# Edits to an antibody Fv against Aeromonas methionyl-tRNA formyltransferase

The target was methionyl-tRNA formyltransferase from Aeromonas, possibly a single domain of it.

Target sequence: MSDSNENGFKQIMPADGWYFRHETAQQNGEFVLYRLAAWALTHDGKVIGLVAANFQDQRPQRLITVPPVAGVYKHADDLNIHEKDYLRERRLTSAFVD

Starting Fv, numbered sequentially along each chain: VH: EVQLVESGGSVVQPGRALRLSCAASGITGTALMDYWVRQAPGKGLEWLGVIILIDGPIYYADSVKGRFTISRDNSKNTLYLQMNSLRIEDTAVYYCAKALQDDENLYGRTDVWGQGTTVTVSS VL: QSVLTQPRSVSGSPGQSVTISCTGTSSDIGNYNYVSWYQQHPGKAPKFMIYDVSTRASGVPDRFSGSKSGNTASLIISGLQAEDEADYYCSSYTSSGHEVFGGGTQLTVL

The predicted pose of the binder on its target:
């Protein structure tokens, strides 16, 4: 199968400085940011974000899609002060950020 | 083959607490979300809450927020639902589910559900 | 928690097609493409059938298809078979990250 490597997607592309943001609480406006490791082009022409995630204690990290929840892609240049503060805190404690 | 098995359902009185477990085996692919859904007798499905990714946020439906807590023990591949201050309207079959990203098709997705465990809250 | 609107029941004869509708709002189905469909036989857990409006889950026959228009999603089952007799639920994620289900539709195969 000459194109078996394309069963998941047509192309993976760099995603420097991109995040997926979604709100986690309707009333409080709380959010999370997921840093993209790559963009992926699907066979039906959609572009989706991929994030790097740890699977158990094993390395290396795995690429997975952003969670299937409502959200928006944001570039680092477009983050507000609260989103920048979020990243600063998470840099100390979470695999979701570098 | 991925399998999820819920356990811990029983008959309890209102006001009591109960902890459900969901043991996962045969996992292939990467978990995007782990979540709980319940179904009251003769009723439809009601989403209860979710853990996103391995260390992402946990959040809940308004109907159970403050009373139910979702947690996970990754070393045992087990998801938990701690239910406090149980009410008669919490009587339902409780399902755990896992949204998995396909290893071979990265935009492909499969949700696997357990068989359910029955919680009955009655005086 | 809001509920997506589905007809209480639909029926069809073997070999025919049926459509099950699922109506929400712009806060869920209208603005997002996260509609899923589940099949539930009596006494069994729901089975994941369709996600992202129209994508069939692995192992689901191609006679099951999904679509949406505006705030309404549809599950189309063609070539009805006796084993298709079940309850069908739609779901959608919302702008707040919660998931909402439809009330369910009982499909009878005559």
């Amino acid at each position: 199968m000459s194109d078996s490597n394309e069963n998941g997607f047509k192309q993976i592309m760099p995603a420097d400085g991109w995040y997926f943001r979604h709100e986690t609480a309707q009333q409080n406006g709380e959010f999370v940011l997921y840093r993209l490791a790559a963009w992926a082009l699907t066979h039906d022409g959609k572009v989706i974000g991929l994030v790097a995630a740890n699977f158990q204690d094993q390395r290396p990290q795995r690429l997975i899609t952003v969670p299937p929840v409502a959200g928006v892609y944001k570039h680092a240049d477009d983050l507000n002060i609260h989103e920048k503060d979020y990243l600063r805190e998470r840099r100390l404690t979470s695999a979701f950020v570098d | 083959e991925v399998q999820l098995v819920e356990s811990g359902g029983s008959v309890v009185q209102p006001g009591r607490a109960l902890r459900l477990s969901c043991a996962a085996s045969g996992i292939t692919g990467t978990a995007l979300m782990d979540y709980w859904v319940r179904q009251a007798p003769g009723k439809g499905l009601e989403w209860l809450g979710v853990i996103i990714l391995i260390d992402g946020p946990i959040y809940y439906a308004d109907s159970v927020k403050g009373r139910f807590t979702i947690s996970r023990d990754n070393s045992k591949n087990t998801l938990y639902l701690q239910m406090n201050s149980l009410r008669i309207e919490d009587t339902a079959v409780y399902y755990c589910a896992k949204a998995l990203q396909d290893d071979e098709n990265l935009y492909g997705r499969t949700d696997v559900w357990g068989q359910g465990t029955t919680v009955t809250v009655s005086s | 928690q809001s509920v997506l609107t589905q007809p209480r029941s639909v029926s069809g004869s073997p070999g025919q097609s049926v459509t099950i509708s699922c109506t929400g709002t712009s806060s869920d189905i209208g603005n997002y493409n996260y509609v899923s469909w589940y099949q539930q036989h009596p006494g069994k857990a729901p089975k994941f059938m369709i996600y992202d409006v129209s994508t069939r889950a692995s192992g689901v026959p191609d006679r099951f298809s999904g679509s949406k228009s505006g705030n309404t999603a549809s599950l189309i089952i063609s070539g009805l078979q006796a084993e298709d007799e079940a309850d069908y639920y739609c779901s959608s994620y919302t702008s707040s990250g919660h998931e909402v289900f439809g009330g369910g539709t009982q499909l009878t195969v005559l």

All structures and binding outcomes described here came from computation rather than measurement.

## Round 1. Light-chain Tyr34→Phe

Light-chain Tyr34→Phe was introduced in CDR-L1, and predicted binding improved. The starting design could not be placed on the target with confidence, whereas in the variant Phe34 packed against target Pro68 and Val69. Removing the hydroxyl probably made the ring a better match for these nonpolar loop residues. The edit was kept.

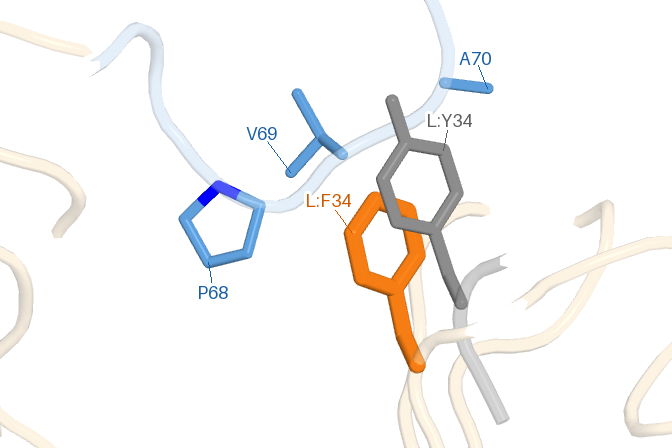
Light-chain Tyr34→Phe beside target Pro68, Val69 and Ala70, with the old side chain gray, the new one orange and target residues blue. Dashes in these pictures mark polar contacts in a single prediction; the text counts only contacts that most of the models share.

## Round 2. Heavy-chain Gln101→Glu

The result of heavy-chain Gln101→Glu was poorer predicted binding. In CDR-H3, Gln101 had rested on target Ile64 and hydrogen-bonded to the backbone and side chain of target Thr65. Glutamate retained the packing and formed a salt bridge with target Arg62, but lost the hydrogen bonds. Unlike an amide, a carboxylate cannot donate a hydrogen bond, and the new charge pair apparently did not compensate. The edit was dropped.

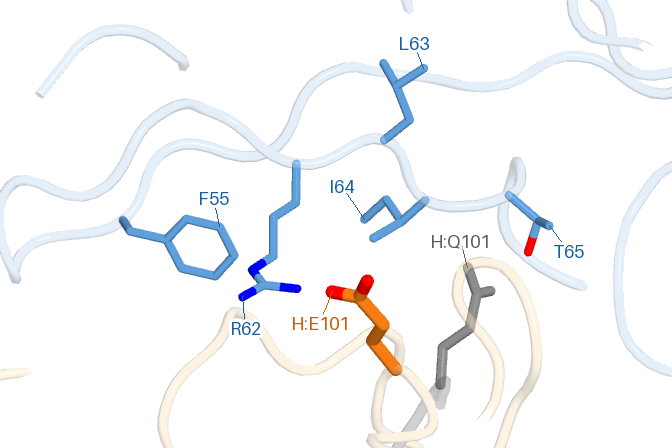
Heavy-chain Gln101→Glu with target Arg62, Ile64 and Thr65.

## Round 3. Heavy-chain Asp103→Val

With heavy-chain Asp103→Val in place, modelled binding was stronger than for the best design so far. Asp103 in CDR-H3 had formed a salt bridge with target Arg62. Valine instead settled among target Phe9, Ile12, Leu50, Leu63 and Ile64, and its backbone hydrogen-bonded to that of Leu63. Burial in this hydrophobic cluster probably outweighed the loss of the salt bridge and of some packing elsewhere. The edit was carried forward.

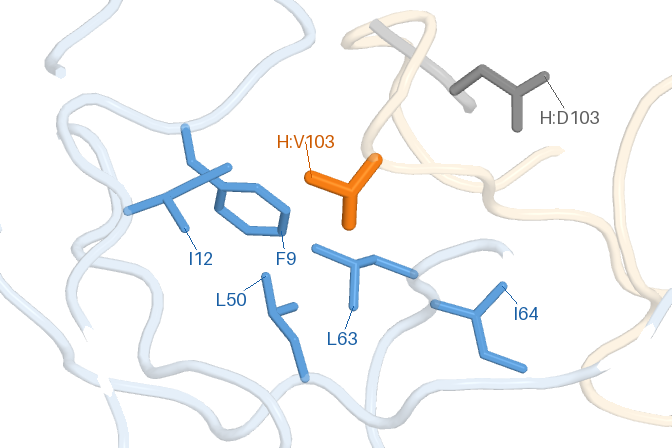
Heavy-chain Asp103→Val with target Phe9, Ile12, Leu50, Leu63 and Ile64, the old binder laid onto the new pose.

## Round 4. Heavy-chain Gln101→Glu alongside Val103

Tested in the new background, heavy-chain Gln101→Glu was predicted to perform far worse than the best design so far. Gln101 had packed against and hydrogen-bonded to target Thr65, whereas glutamate lay against target Ile64. Heavy-chain Val103 also lost contact with target Leu50 and Leu63. The bond to Thr65 disappeared in both backgrounds, suggesting a preference for the neutral amide. Gln101 was retained.

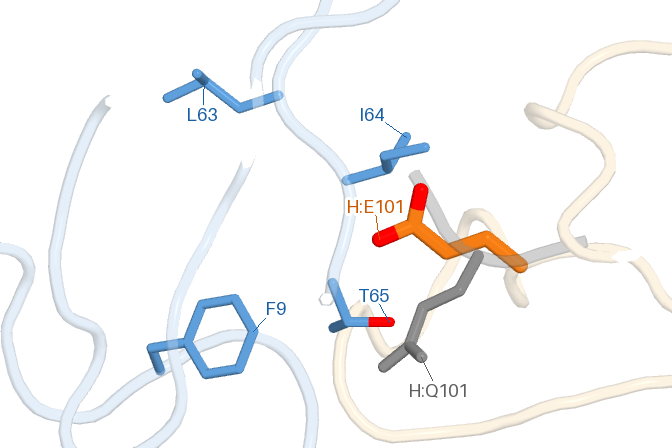
Heavy-chain Gln101→Glu with target Phe9, Leu63, Ile64 and Thr65.

## Round 5. Heavy-chain Gly56→Glu and Tyr59→Ile

Heavy-chain Gly56→Glu and Tyr59→Ile were made together in CDR-H2, and predicted binding declined sharply. Gly56 had grazed target Tyr34, and glutamate found no stable partner. Tyr59 had hydrogen-bonded to target His22, which an isoleucine side chain cannot do; Ile59 only brushed target His22 and Thr24. The pose also shifted. Either the lost bond or the loss of glycine's backbone freedom could have contributed. Neither edit was kept.

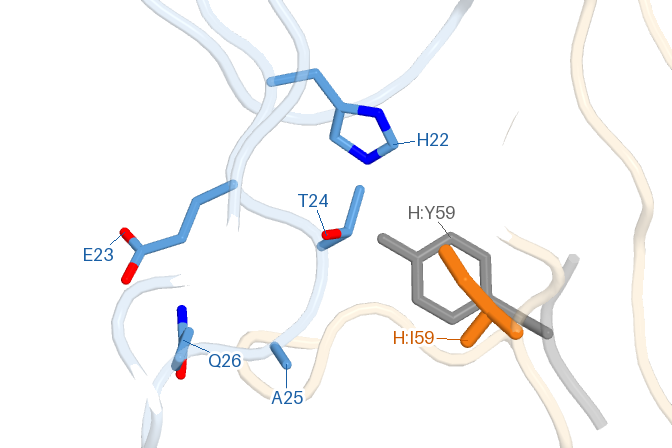
Heavy-chain Tyr59→Ile with target His22 through Gln26.

## Round 6. Light-chain Tyr93→Gln

Light-chain Tyr93→Gln gave poorer computed binding. Tyr93 in CDR-L3 had covered target Val69 and Ala70 and hydrogen-bonded to the Ala70 backbone. Glutamine bonded to the backbones of target Pro68 and Ala70 but packed only on Val69, and the pose moved. The added hydrogen bonding seemed a poor exchange for an aromatic face on this nonpolar loop. The edit was discarded.

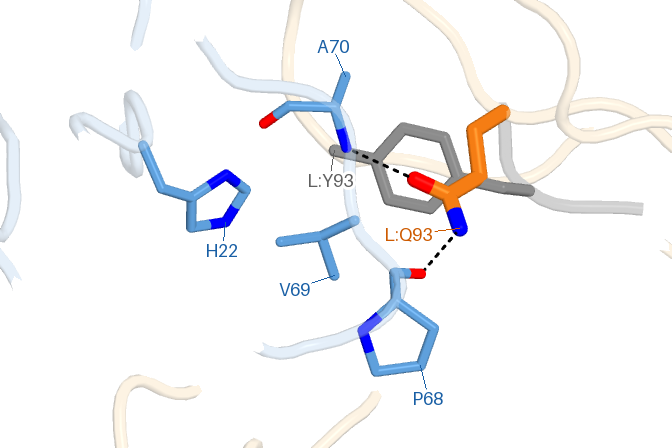
Light-chain Tyr93→Gln with target His22, Pro68, Val69 and Ala70.

## Round 7. Heavy-chain Val103→Tyr and Arg109→Trp

With heavy-chain Val103→Tyr and Arg109→Trp in CDR-H3, predicted binding was far weaker than for the best design so far. Val103 had occupied the hydrophobic cluster around target Phe9 and Leu63, while Arg109 had scarcely reached target Pro68. The variant had no reliable pose, so its contacts could not be assigned. Tyrosine may have been too large for the cluster, although its effect could not be separated from that of tryptophan. Both edits were dropped.

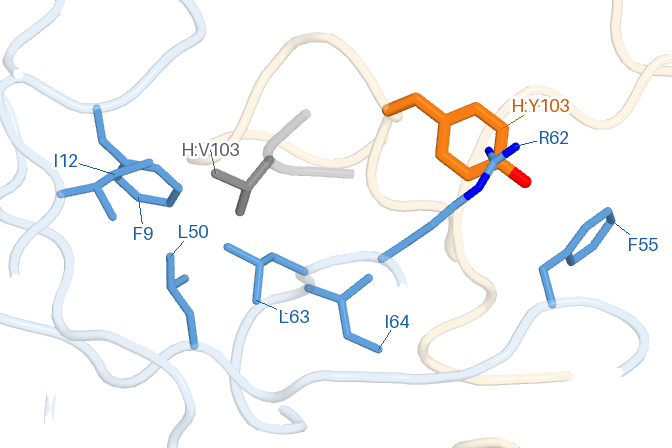
Heavy-chain Val103→Tyr with target Phe9, Ile12, Leu50, Leu63 and Ile64, the variant laid onto the earlier design's pose.

## Round 8. Heavy-chain Gly108→His and light-chain Tyr32→Leu

For heavy-chain Gly108→His with light-chain Tyr32→Leu, the prediction was greatly weakened binding. Gly108 in CDR-H3 had only skimmed target Asn7, as had Tyr32 in CDR-L1 with target Ala70, yet the variant could not be confidently positioned. Such marginal contacts did not explain the result. Glycine may have allowed a loop shape that histidine could not adopt, but neither edit was tested alone. Neither was retained.

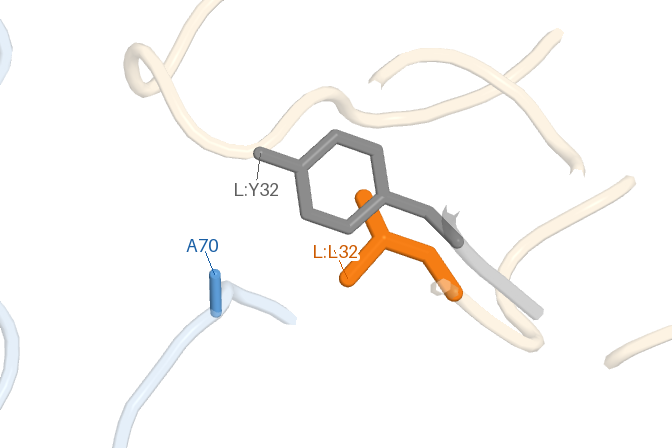
Light-chain Tyr32→Leu with target Ala70.

## Round 9. Heavy-chain Ile27→Phe

The heavy-chain Ile27→Phe variant was predicted to perform on par with the best design so far. Ile27 in CDR-H1 had made glancing contact with target Phe55, and phenylalanine made no lasting contact, consistent with a peripheral position. Heavy-chain Val103 lost its packing on target Leu50 and Leu63, so that loss alone probably did not explain the decline in round 4. The edit was not adopted.

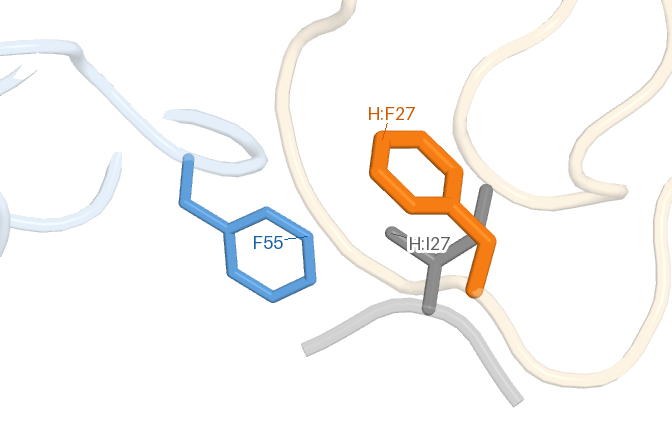
Heavy-chain Ile27→Phe with target Phe55.

## Round 10. Light-chain Gly97→Asn

Light-chain Gly97→Asn was introduced in CDR-L3, and predicted binding improved. Glycine had made no consistent contact, whereas asparagine hydrogen-bonded to the backbone of target Glu23. In addition, the backbone of light-chain Ser95 bonded to target Gln26, and light-chain Tyr32 packed against target Ala70. A short polar side chain probably helped anchor the loop to an available backbone group on the target strand. The edit was kept.

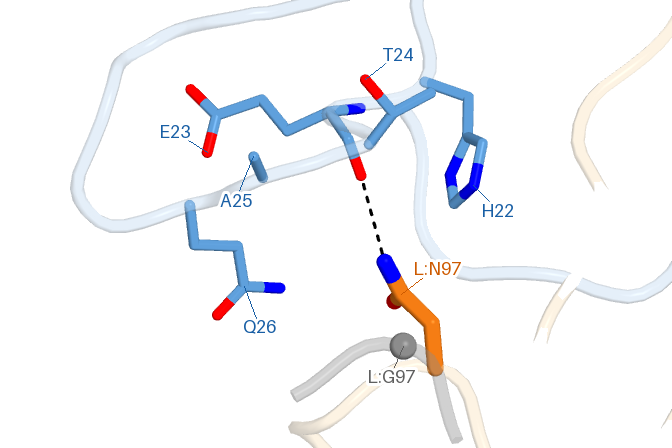
Light-chain Gly97→Asn with target His22 through Gln26.

## Round 11. Heavy-chain Met33→Leu

Heavy-chain Met33→Leu left computed binding essentially unaffected. At this CDR-H1 position, both side chains lay against target Pro68. Being nonpolar and similar in size, they appeared to cover the proline ring about equally well. Met33 was retained.

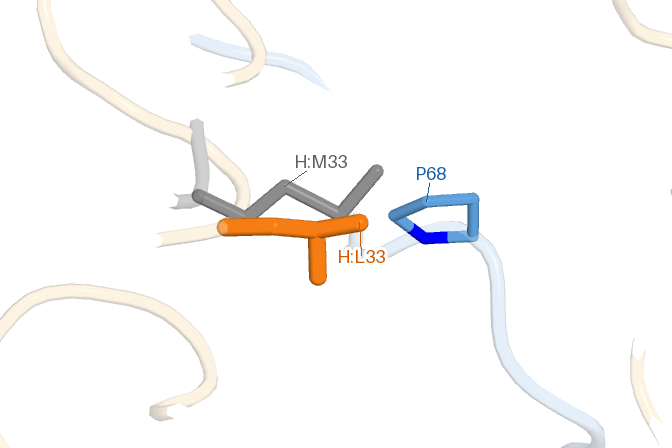
Heavy-chain Met33→Leu with target Pro68.

## Round 12. Heavy-chain Asp55→Glu and Tyr107→Ile

With heavy-chain Asp55→Glu and Tyr107→Ile in place, modelled binding was stronger than for the best design so far. Asp55 in CDR-H2 had hardly reached target Arg90. Glutamate, longer by a methylene group, formed a salt bridge with it and packed against target Tyr34. In CDR-H3, Ile107 only grazed target Gly8 and Phe9, as tyrosine had, but heavy-chain Asp102 and Glu104 gained salt bridges with target Arg62. Glutamate's reach was a plausible cause, although an adjustment of CDR-H3 could also have contributed, and neither edit was isolated. Both were carried forward.

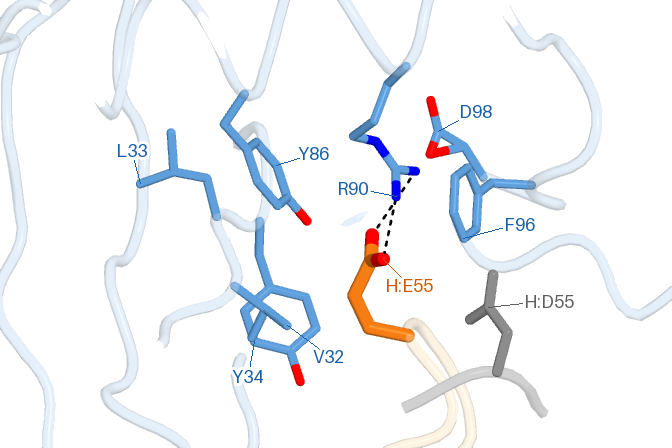
Heavy-chain Asp55→Glu with target Val32, Tyr34, Tyr86 and Arg90.

## Round 13. Heavy-chain Leu32→Ala

For heavy-chain Leu32→Ala, predicted binding was about unchanged relative to the best design so far. Leu32 in CDR-H1 had rested on target Pro67 and Pro68. Alanine packed against target Ile64 instead, and heavy-chain Gln101 also gained contact with that residue. The new packing may have offset what the shorter side chain gave up. The edit was not kept.

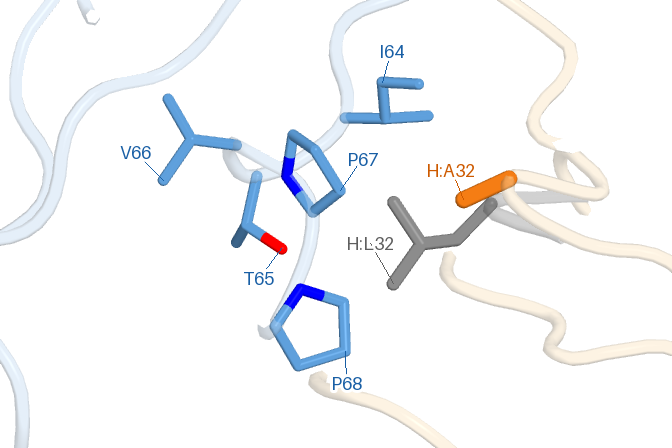
Heavy-chain Leu32→Ala with target Ile64 through Pro68.

## Round 14. Heavy-chain Tyr59→Gln and Asp102→Pro

The variant carrying heavy-chain Tyr59→Gln and Asp102→Pro was predicted to perform far worse than the best design so far. Position 59 exchanged its hydrogen bond to target His22 for one to the backbone of target Thr24. Proline removed the Asp102 salt bridge with target Arg62 and made no stable contact, and the pose shifted. Proline could also have distorted CDR-H3 beside Val103, but the decline could not be assigned to either edit. Both were discarded.

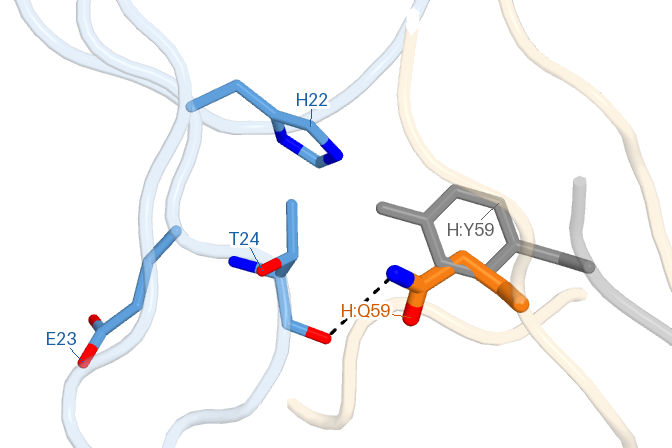
Heavy-chain Tyr59→Gln with target His22, Glu23 and Thr24.

## Round 15. Heavy-chain Val103→Phe

Heavy-chain Val103→Phe was introduced, and predicted binding declined. Whereas valine had sat among target Phe9, Ile12, Leu50, Leu63 and Ile64, phenylalanine lay against target Arg62 in an altered pose. Heavy-chain Asp102 lost its salt bridge with Arg62, and heavy-chain Glu104 its hydrogen bond to the Leu63 backbone. Hydrophobicity alone seemed insufficient, probably because the ring was too bulky for the site. Val103 was retained.

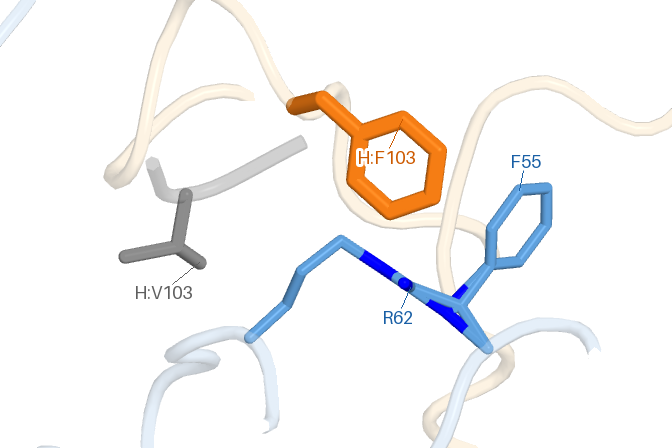
Heavy-chain Val103→Phe with target Phe55 and Arg62, the old binder laid onto the new pose.

## Round 16. Light-chain Phe34→Leu

Light-chain Phe34→Leu left predicted binding about the same. Leucine packed against target Pro68 and Val69, as phenylalanine had. Together with round 1, this suggested that the position favored a nonpolar side chain without requiring an aromatic ring. The edit was not adopted.

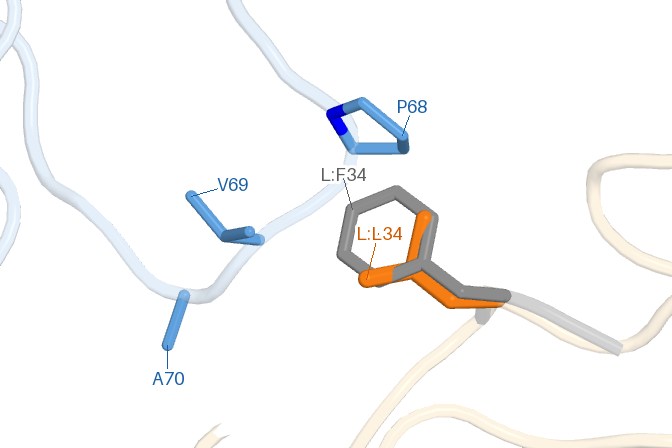
Light-chain Phe34→Leu with target Pro68, Val69 and Ala70.

## Final design and target preferences

The best design overall emerged in round 12 and was predicted to bind far better than the starting Fv, with a confidently modelled interface. It carried heavy-chain Asp55→Glu, Asp103→Val and Tyr107→Ile, together with light-chain Tyr34→Phe and Gly97→Asn.

Final sequence: VH: EVQLVESGGSVVQPGRALRLSCAASGITGTALMDYWVRQAPGKGLEWLGVIILIEGPIYYADSVKGRFTISRDNSKNTLYLQMNSLRIEDTAVYYCAKALQDVENLIGRTDVWGQGTTVTVSS VL: QSVLTQPRSVSGSPGQSVTISCTGTSSDIGNYNFVSWYQQHPGKAPKFMIYDVSTRASGVPDRFSGSKSGNTASLIISGLQAEDEADYYCSSYTSSNHEVFGGGTQLTVL

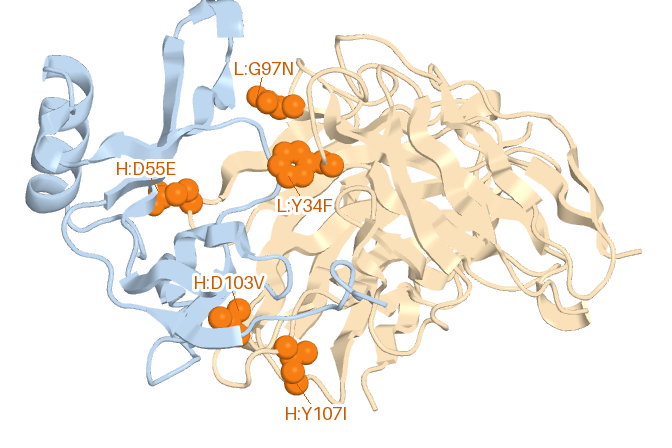
The final complex, with the target pale blue, the binder pale orange and the side chains that differ from the start as orange spheres.

The predictions favored a compact hydrophobic side chain at heavy-chain position 103, seated among target Phe9, Ile12, Leu50, Leu63 and Ile64. Around it, they favored a neutral amide at heavy-chain 101 for target Thr65, while acidic heavy-chain residues 102 and 104 paired with target Arg62. Heavy-chain Leu106 lay along target Phe9 to Ile12, and CDR-L2 bonded to the target's N-terminal loop, but neither was varied.

On the target's Pro68 to Ala70 loop, the models preferred phenylalanine or leucine at light-chain 34 and tyrosine at light-chain 93. They also favored asparagine at light-chain 97 for the target Glu23 backbone. Support for heavy-chain Glu55 against target Arg90, and heavy-chain Tyr59 against target His22, came only from paired edits. The substitutions tried at heavy-chain 27, 32 and 33 made little predicted difference.

The predictions disfavored glutamate at heavy-chain 101, aspartate or a bulky aromatic at heavy-chain 103, and glutamine in place of the ring at light-chain 93. Proline at heavy-chain 102 and replacement of heavy-chain Gly56 or Gly108 also warranted caution, although each was tested only alongside another edit.